# Mutation Problems at a Greasy Strand Flanked by Charge: An Antibody Fv against a Bacterial VOC Family Protein

## The chemical problem

The target is a VOC family protein from bacteria, and the binder is an antibody Fv, a heavy-chain and a light-chain variable domain.

Target sequence: MSFESKDTAAREGKGGGLQINPYLFFNGNCEAAFTYYAEILGGTIVAMLPHEGTPAAEQVPAEWLGKVLHAKLKIGDQFLMASDAPPGRFAPPQGFSVNINIESPQEAERIFEALAKDGKVTMPIGQTFWALRFGMLVDQFGTPWMINCQEAS

Starting binder: VH: QVHLEESGGGLVKPGGSLRLSCVASGFSFKHLVISWIRQAPGKGLEWLSYIFTILPNPSNADSMKGRFTISRDNARSSLYLQVHSLRVEDTAVYYCARHSYDLSSDVWYLEHWGQGTLVTVSS VL: QSALTQPPSASGTPGQRVTISCSGSSSNLGNAYVHWYQQLPGTAPKLLIYSNNKRASGVPDRFSGSRSGTSASLAISGLRSEDEADYYCAATKSDEVSAVFGTGTKVTVL

In silico complex, binder last:
């Protein structure tokens, strides 16, 4: 099938259809967080822009100019995105977790332990009735994670 | 305002080496995305590599692996291209160029270019 | 990396409209944005158009870009003698930083 009108809009030079990507907010440590996530998850940072040199610079104090306006981390064909919230607009994330599905129990444990470093384990990683490994944590940057390892379907 | 200046080009024999420099000024080097690009006489543009100055590792074109080494010195606001085992076909003007990011399209584009430095490989 | 295809030359008389095409495949233009550069003889490339159709600062309205499928186009209306130059397209994707360049088009003002 060639690039025809029946293909998804993603092939029309702008990128096409609907995407849903987590957008995380940090309180000044986005650069450190995303650099760490790239290492642990095997991802590539494809954007890391400061406030300085953009229109957003007018909306933040001078000490925030070097903080992250927009970061984008590519993991496979998926993305996480983030910024440092302007001073006074940050709230700790609540009511959700970033879920990582992994087929390897060894990788699930490695990633869980790395993300939990200097954070808070809210459910220790282990076997459950639905998963070979499952665990929950809030990492050192305040991001809530779930690690879910189920058998490959 | 970002200003980029390349240096280190010159005449060299086949098999020789050169170190090209790109010095950035007029803006913080910490948050730049910079590429090396070359252009052989009468030919088009060829991307060689890029680096986020805030990140440790560059990204290189496959065709240049093994003979080109990229490095940086953030304290001196400098990016370097070490070119080894030079061949006549490496004769080109070498540019460094800064990427800008279009937030509405989520894409990078090359906006600011240095003047280029000429490398001539001739026996 | 595969280059984008451009015609080797285009020409027009002063005041005319010249259009330069830039063609790729799904692999190098699929889900990509196209940028356009002008290179006057002996100088570095200068950005004209980014993200398909946005003019860089200081670029006159007579330069415009468009995008459709695996093709892009630069149009120069009101052609002037100073527009005689080489023109290159480049493509970048949202999941990458690196660019793929076109083969270049020499525009001659007759």
């Amino acid at each position: 099938m060639s690039f025809e009108s029946k293909d998804t809009a993603a092939r029309e030079g702008k990128g096409g259809g609907l995407q849903i990507n987590p957008y995380l907010f940090f309180n000044g440590n986005c650069e450190a967080a995303f650099t760490y996530y790239a290492e642990i998850l095997g991802g590539t940072i494809v954007a890391m822009l400061p406030h300085e040199g953009t229109p957003a610079a007018e909306q933040v104090p001078a000490e925030w100019l070097g903080k992250v306006l927009h970061a984008k981390l590519k993991i496979g064909d998926q993305f996480l995105m983030a910024s440092d919230a302007p001073p006074g607009r940050f709230a700790p994330p609540q009511g959700f977790s970033v879920n990582i599905n992994i087929e390897s129990p060894q990788e699930a444990e490695r990633i869980f332990e790395a993300l939990a470093k200097d954070g808070k384990v809210t459910m220790p990683i282990g076997q459950t009735f639905w998963a070979l490994r499952f665990g929950m944590l809030v990492d050192q940057f305040g991001t809530p994670w779930m690690i879910n390892c189920q058998e490959a379907s | 305002q970002v200003h980029l200046e390349e240096s280190g080009g010159g005449l060299v024999k086949p098999g020789g080496s050169l170190r090209l420099s790109c010095v950035a000024s007029g803006f913080s080097f910490k948050h730049l995305v910079i590429s090396w690009i070359r252009q052989a006489p009468g030919k088009g543009l060829e991307w060689l590599s890029y680096i986020f100055t805030i990140l440790p590792n560059p990204s290189n074109a496959d065709s240049m692996k093994g003979r080109f080494t990229i490095s940086r010195d953030n304290a001196r606001s400098s990016l370097y291209l070490q070119v080894h085992s030079l061949r006549v076909e490496d004769t080109a003007v070498y540019y460094c160029a800064r990427h800008s990011y279009d937030l509405s399209s989520d894409v990078w584009y090359l906006e600011h270019w240095g003047q280029g430095t000429l490398v001539t490989v001739s026996s | 990396q595969s280059a984008l295809t451009q015609p080797p030359s285009a020409s027009g008389t002063p005041g005319q409209r010249v259009t330069i095409s830039c063609s790729g495949s799904s692999s190098n233009l699929g889900n990509a944005y196209v940028h356009w550069y002008q290179q006057l003889p002996g100088t570095a490339p200068k950005l004209l158009i980014y993200s398909n159709n946005k003019r860089a600062s200081g670029v006159p309205d007579r330069f415009s870009g468009s995008r459709s499928g695996t093709s892009a186009s630069l149009a120069i209306s009101g052609l002037r003698s100073e527009d005689e130059a080489d023109y290159y397209c480049a493509a970048t994707k949202s999941d990458e930083v690196s660019a793929v360049f076109g083969t270049g088009t020499k525009v001659t003002v007759l």

Residues are numbered sequentially along each chain shown.

The site sets two demands at once. Its middle is a largely nonpolar strand, target Ile45, Val46, Ala47, Met48 and Leu49, running into Pro50. Around it lie charged groups: target Glu31 and Glu52 on one side, and lysines such as Lys14, Lys72 and Lys74 on the other. A binder must cover the greasy strand while placing charges that suit their neighbours.

In the starting model, heavy-chain Tyr101, Leu103 and Trp108 cover the strand around target Ala47 and Leu49, helped by heavy-chain Phe52 and Leu55. Heavy-chain Asp106 forms a salt bridge with target Lys72, and light-chain Asp95 forms one with target Lys74.

All structures and outcomes here are computed, with each predicted interface scored, and none is measured. Each candidate is compared with the current lead, which at first is the starting binder.

## Heavy-chain His31Leu and Ile54Val with light-chain Ser94Glu

Q: Is the combination of heavy-chain His31Leu, heavy-chain Ile54Val and light-chain Ser94Glu deleterious to binding of the target?

A: Yes, strongly deleterious by prediction, so the current lead stays. In the lead, heavy-chain His31 sits against target Pro50, Ile54 against target Glu31, and light-chain Ser94 only grazes target Val46 and Lys72. The candidate gives no dependable placement, so its new contacts cannot be read. With three mutations together, none can be singled out.

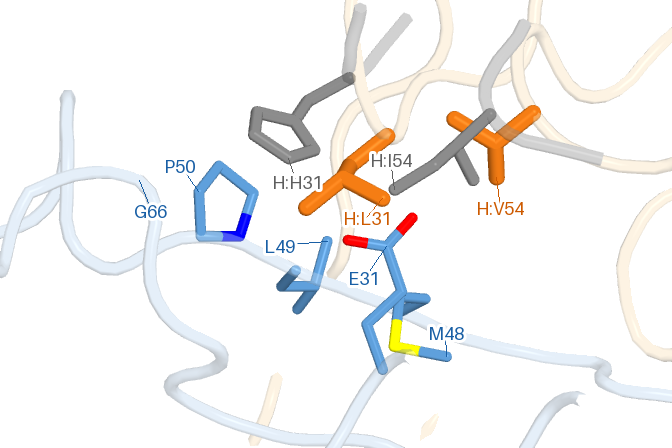
Close-up of heavy-chain His31Leu and Ile54Val, old side chains gray and new ones orange, with target Glu31, Met48, Leu49, Pro50 and Gly66 in blue. Only one of the repeated predictions is pictured each time, with dashes for its possible hydrogen bonds; only those that persist from model to model count as bonds in the text.

## Light-chain Ser26Lys

Q: My supervisor asked me to check this, so I would be grateful for your help: is the light-chain Ser26Lys version a better binder than the current lead?

A: No, the two are predicted to be on par, and the lead is kept. Position 26, in the first light-chain loop, has no lasting contact with the target as serine or as lysine. The added positive charge probably sits too far out to matter much.

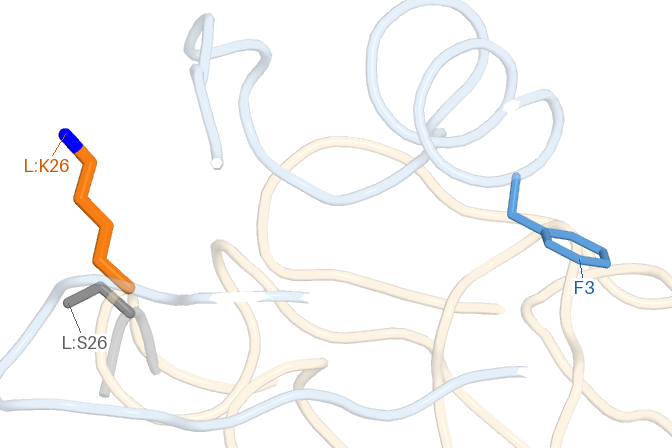
Close-up of light-chain Ser26Lys, with target Phe3.

## Heavy-chain His31Val

Q: What's the binding verdict on heavy-chain His31Val?

A: Unfavorable: weaker binding is predicted, and the lead does not change. His31, in the first heavy-chain loop, rests on target Pro50. With valine the model no longer places the binder reliably. Valine is nonpolar but smaller than histidine, so it may cover too little of this surface.

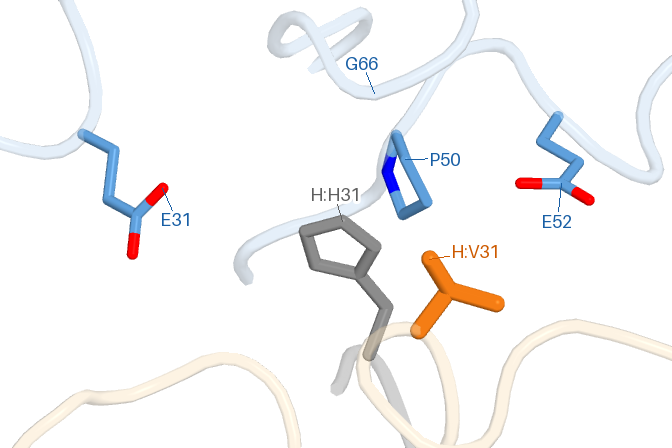
Close-up of heavy-chain His31Val, with target Glu31, Pro50, Glu52 and Gly66.

## Heavy-chain Tyr101Asn

Q: Summarise the binding consequence of the heavy-chain Tyr101Asn variant for the target.

A: Greatly reduced binding, by prediction; the lead stays. Tyr101, in the third heavy-chain loop, lies over target Ala47, Leu49 and His70, at the middle of the site. No trustworthy arrangement emerges with asparagine. The likely reason is that a small polar side chain cannot replace a broad aromatic ring on a greasy strand.

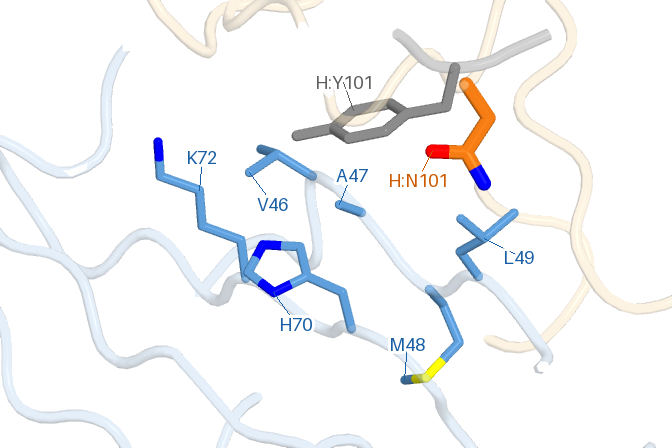
Close-up of heavy-chain Tyr101Asn, with target Val46, Ala47, Met48, Leu49, His70 and Lys72.

## Heavy-chain Tyr101Lys with light-chain Tyr33Phe and Asn52Ser

Q: For the variant carrying heavy-chain Tyr101Lys, light-chain Tyr33Phe and light-chain Asn52Ser, indicate the direction of any change in binding to the target.

A: Sharply downward: binding is predicted to deteriorate, and the lead holds. Heavy-chain Tyr101 covers target Ala47, Leu49 and His70, and light-chain Tyr33 touches target Lys14, while light-chain Asn52 has no steady contact. The candidate's pose is too uncertain to compare. Losing the Tyr101 ring is a plausible contributor, since Tyr101Asn alone also fails badly in the model, but the three mutations are not separated.

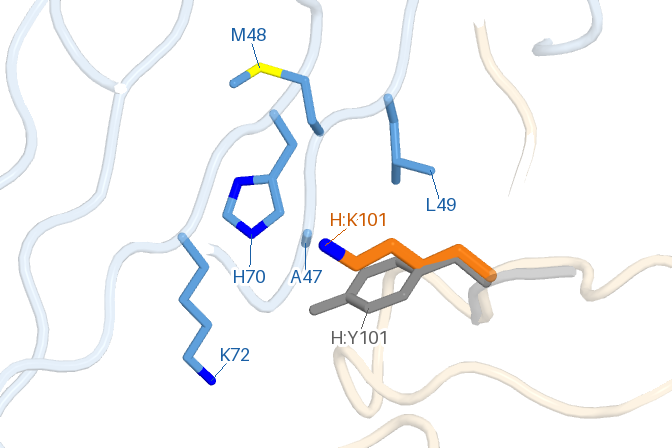
Close-up of heavy-chain Tyr101Lys, the variant laid onto the earlier design's pose, with target Ala47, Met48, Leu49, His70 and Lys72.

## Light-chain Ala32Asn

Q: Is light-chain Ala32Asn likely to make the binder stickier toward the target?

A: No, it is likely less sticky, so the lead is retained. Ala32, in the first light-chain loop, makes only glancing contact with target Gly13. With asparagine the predicted complex loses its definition. Asparagine is larger and more polar than alanine, and may be hard to fit in a spot this close to the target.

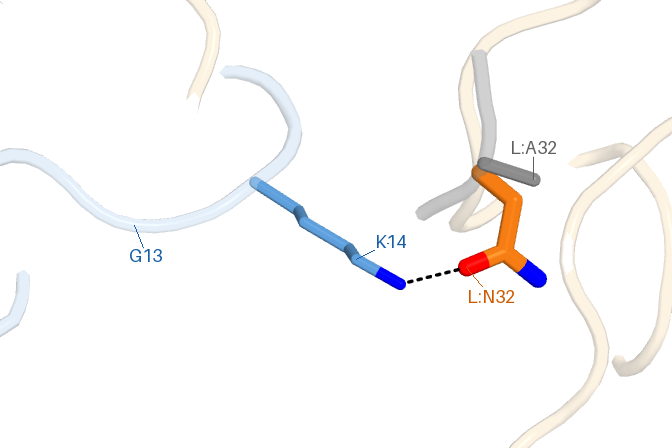
Close-up of light-chain Ala32Asn, with target Gly13 and Lys14.

## Heavy-chain Asp106Ser

Q: Is heavy-chain Asp106Ser deleterious to binding of the target?

A: Yes, deleterious according to the model, and the lead stands. Asp106, in the third heavy-chain loop, forms a salt bridge with target Lys72. Serine has no charge and cannot form one, which probably explains the loss, although the candidate has no reliable pose in which to check.

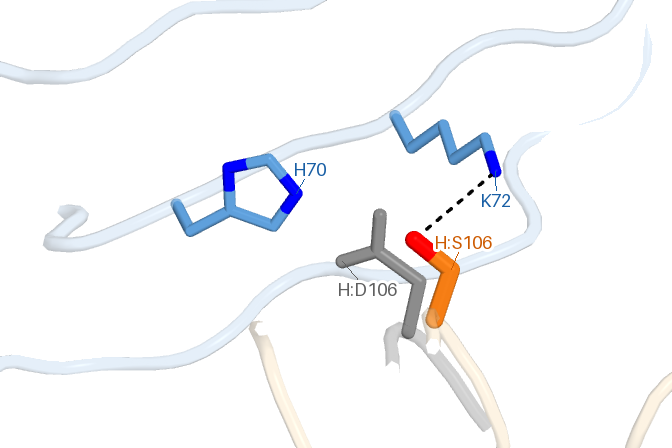
Close-up of heavy-chain Asp106Ser, with target His70 and Lys72.

## Heavy-chain Leu55Gly

Q: My supervisor asked me to check this too: is the heavy-chain Leu55Gly version a better binder than the current lead?

A: No, they are predicted to be on par, and the lead is unchanged. Leu55, in the second heavy-chain loop, covers target Ile45; glycine has no side chain to do so. The whole pose shifts. Heavy-chain His31 now meets target Glu31 and Met48, and Phe52 gains Ile45 but gives up Ala47. Heavy-chain Trp108 loses Leu49, and light-chain Asp95 no longer lies against Lys74. The gains may roughly offset the losses.

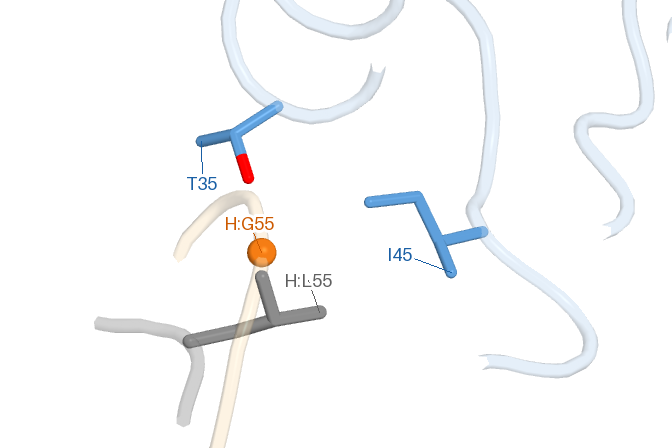
Close-up of heavy-chain Leu55Gly, with target Thr35 and Ile45.

## Heavy-chain His31Leu, Ile54Val and His99Glu

Q: What's the binding verdict on heavy-chain His31Leu, Ile54Val and His99Glu together?

A: Favorable: stronger binding is predicted, and this candidate becomes the current lead. Leu31 touches target Met48 as well as Pro50, a sensible match of nonpolar groups. Val54 keeps the contact with target Glu31, and position 99 touches nothing steadily before or after. The pose also shifts: heavy-chain Asp106 adds a salt bridge with target Lys14, and light-chain Asp95 trades Lys74 for Val46 and Lys72. The first two mutations also appear in the failed set with light-chain Ser94Glu, so their benefit depends on their company, and no single mutation earns the credit.

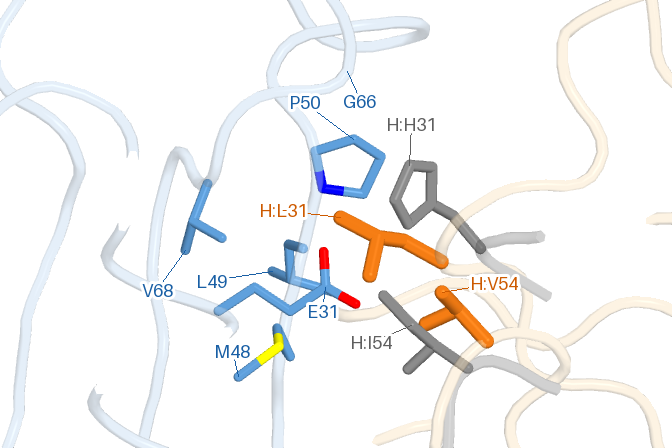
Close-up of heavy-chain His31Leu and Ile54Val, with target Glu31, Met48, Leu49, Pro50, Gly66 and Val68.

## Heavy-chain Tyr101Asp

Q: Summarise the binding consequence of the heavy-chain Tyr101Asp variant for the target.

A: Severely reduced binding is expected, and the lead remains. In this lead Tyr101 covers target Ala47 and Leu49. Aspartate leaves the model without a convincing pose. A small charged group is a poor substitute for an aromatic ring over nonpolar residues, and the lysine nearby does not appear to compensate.

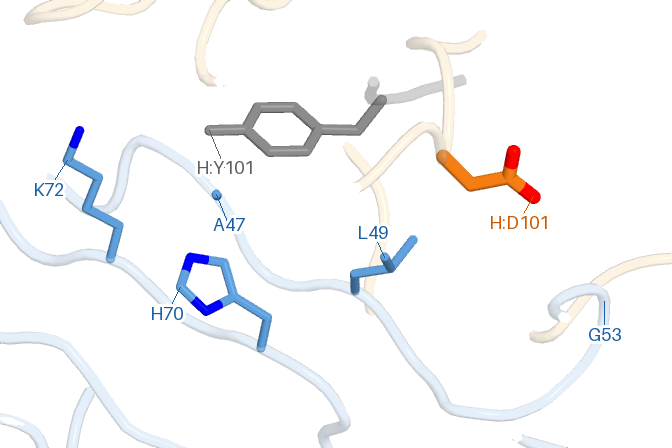
Close-up of heavy-chain Tyr101Asp, with target Ala47, Leu49, Gly53, His70 and Lys72.

## Heavy-chain Val54Ile and Asp106Arg with light-chain Asp95Gly

Q: For the variant with heavy-chain Val54Ile, heavy-chain Asp106Arg and light-chain Asp95Gly, indicate the direction of any change in binding to the target.

A: Steeply downward: binding is predicted to deteriorate, and the lead is kept. Before the change, heavy-chain Asp106 bridges target Lys14 and Lys72, light-chain Asp95 also bridges Lys72, and heavy-chain Val54 touches target Glu31. Afterwards no pose can be relied on. Arginine puts positive charge beside lysines and glycine removes an acid, so charge mismatch is a likely cause, though the mutations' shares are unknown.

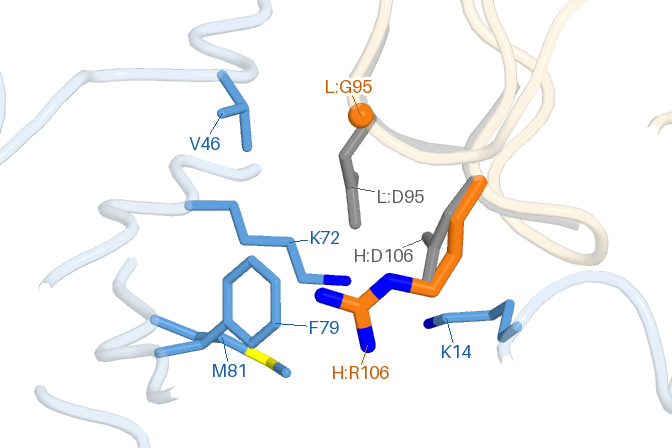
Close-up of light-chain Asp95Gly and heavy-chain Asp106Arg, the variant laid onto the earlier design's pose, with target Lys14, Val46, Lys72, Phe79 and Met81.

## Heavy-chain Phe27His

Q: Is heavy-chain Phe27His likely to make the binder stickier toward the target?

A: No, its stickiness is likely unchanged, so the lead stays put. Phe27, in the first heavy-chain loop, just brushes target Glu52, whereas His27 settles against it. Elsewhere, heavy-chain Asp106 loses its salt bridge with target Lys14, and light-chain Tyr33 loses a hydrogen bond to the backbone of target Ala10. A polar residue suits an acidic neighbour, but those losses may cancel the gain.

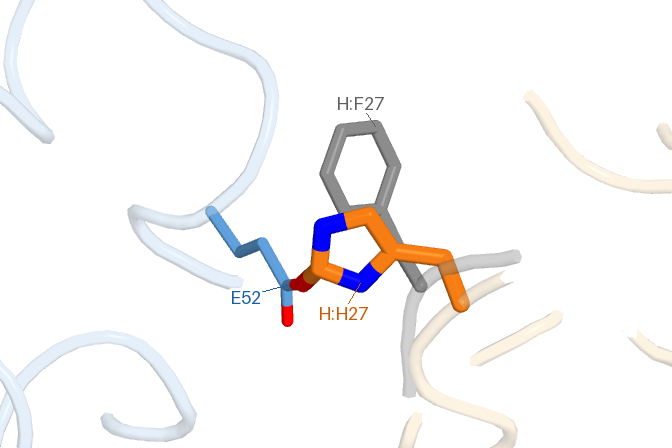
Close-up of heavy-chain Phe27His, with target Glu52.

## Heavy-chain Phe27His and Asp106Glu with light-chain Val97Pro

Q: Is the set of heavy-chain Phe27His, heavy-chain Asp106Glu and light-chain Val97Pro deleterious to binding of the target?

A: No; it is predicted to be advantageous, and it becomes the current lead. His27 again lies against target Glu52. Glu106 keeps the salt bridge with target Lys72 but drops Lys14, and heavy-chain Phe52 gains contact with Val46. Light-chain position 97 has no steady contact either way, while light-chain Tyr33 loses its bond to Ala10 and Asp95 its contact with Phe79. Since Phe27His alone is neutral, the gain seems to need at least one of the other two mutations; which one is unresolved.

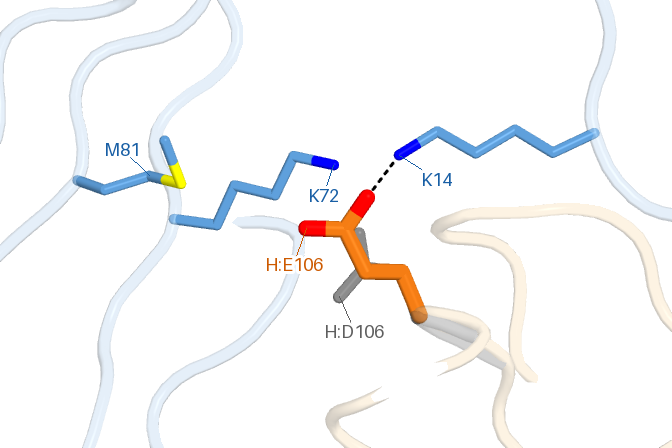
Close-up of heavy-chain Asp106Glu, with target Lys14, Lys72 and Met81.

## Heavy-chain Phe52Leu and Glu106Ile with light-chain Tyr33Phe

Q: My supervisor has one more for me to check: is the version with heavy-chain Phe52Leu, heavy-chain Glu106Ile and light-chain Tyr33Phe a better binder than the current lead?

A: No, it is predicted to be a much poorer binder, and the lead survives. Heavy-chain Phe52 covers target Val46, Glu106 pairs with target Lys72, and light-chain Tyr33 skims target Lys14. The altered complex is not modelled with any certainty. Isoleucine cannot pair with a lysine, which may account for part of the loss, but the mutations are not tested apart.

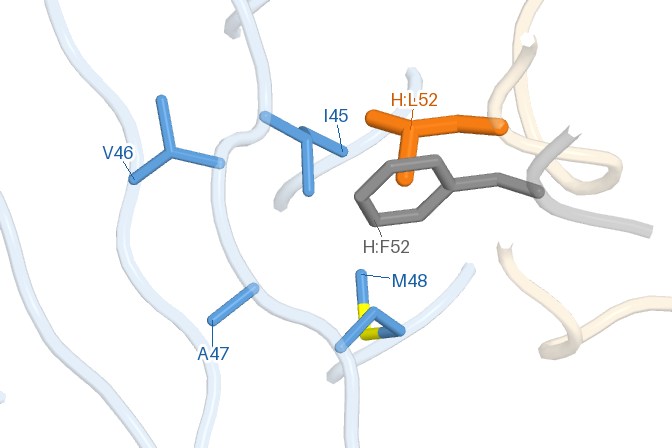
Close-up of heavy-chain Phe52Leu, with target Ile45, Val46, Ala47 and Met48.

## Heavy-chain Tyr101Arg

Q: What's the binding verdict on heavy-chain Tyr101Arg?

A: Very unfavorable: much weaker binding is predicted, with no change of lead. Tyr101 still covers target Ala47 and Leu49, and arginine yields no believable pose. Arginine is long enough to reach, so size alone is not the issue; its positive charge probably suits neither the nonpolar strand nor nearby Lys72.

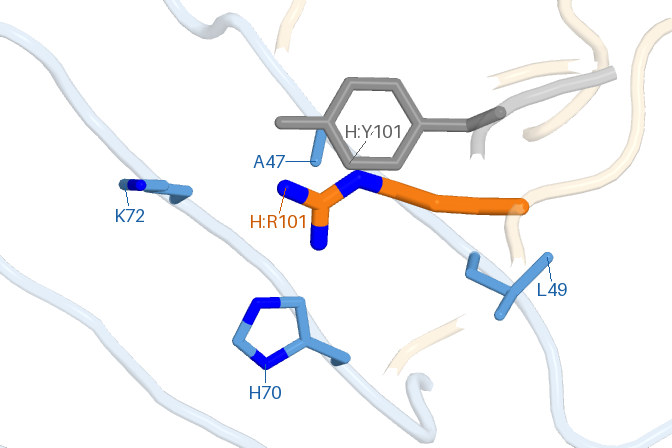
Close-up of heavy-chain Tyr101Arg, with target Ala47, Leu49, His70 and Lys72.

## Light-chain Lys93Glu

Q: Summarise the binding consequence of the light-chain Lys93Glu variant for the target.

A: Enhanced binding is predicted, and this candidate becomes the current lead. Position 93, in the third light-chain loop, has no steady contact with the target as lysine or as glutamate, yet the pose shifts. The contacts do not explain the gain. Swapping positive for negative charge near a lysine-bearing surface may help at a distance, but that is only a possibility.

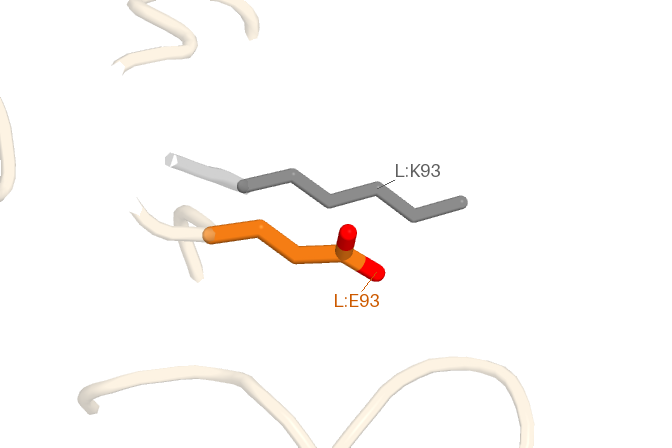
Close-up of light-chain Lys93Glu, with no target residue close enough to be drawn.

## The overall best design

The last lead is the overall best, and is predicted to bind far better than the starting binder. It carries heavy-chain Phe27His, His31Leu, Ile54Val, His99Glu and Asp106Glu, and light-chain Lys93Glu and Val97Pro. Confidence in its modelled interface is moderate.

Best design: VH: QVHLEESGGGLVKPGGSLRLSCVASGHSFKLLVISWIRQAPGKGLEWLSYIFTVLPNPSNADSMKGRFTISRDNARSSLYLQVHSLRVEDTAVYYCARESYDLSSEVWYLEHWGQGTLVTVSS VL: QSALTQPPSASGTPGQRVTISCSGSSSNLGNAYVHWYQQLPGTAPKLLIYSNNKRASGVPDRFSGSRSGTSASLAISGLRSEDEADYYCAATESDEPSAVFGTGTKVTVL

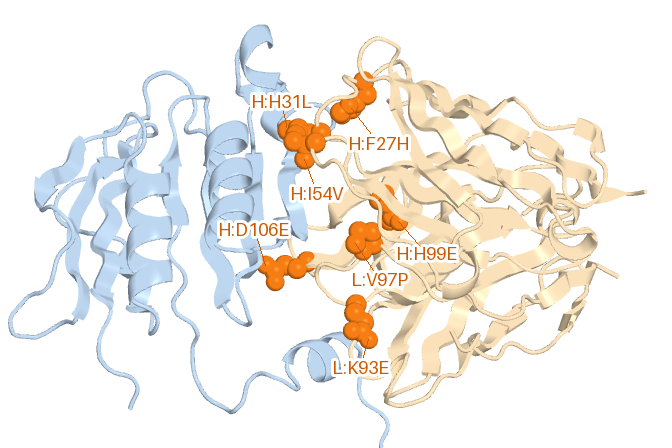
The whole complex, target pale blue and binder pale orange, with side chains that differ from the start shown as orange spheres.

## What this target wants from a binder

The predictions favor an aromatic centre. Heavy-chain Tyr101 should stay: asparagine, aspartate and arginine each fail badly alone, and lysine fails in a combination. Heavy-chain Trp108 and Leu103 share the strand with it, though neither is tested. Heavy-chain Phe52 covers target Val46, but its replacement by leucine is tried only alongside other changes.

Next to the lysines, the predictions favor acids. Heavy-chain position 106 works as aspartate or glutamate, both pairing with target Lys72. Serine weakens it, and arginine and isoleucine appear only in failing combinations. Light-chain Asp95 also pairs with Lys72 in the best design; its loss is never tested alone. An acid is no guaranteed gain, however, since light-chain Ser94Glu belongs to a failing set.

Near target Met48 and Pro50, heavy-chain position 31 seems to favor leucine over the smaller valine, with the caution that leucine is never tested alone. Facing target Glu31 and Glu52, heavy-chain Lys30 forms a salt bridge with Glu31, and Ser28 and His27 hydrogen-bond with Glu52.

Some positions are forgiving. Heavy-chain Leu55 can become glycine and light-chain Ser26 lysine with little predicted change. Light-chain Ala32 is best left small. Light-chain Lys93Glu helps by itself, a reminder that a residue without direct contact can still matter.

What to avoid, then, is polar or charged replacement of the central tyrosine, and loss of the acid facing Lys72.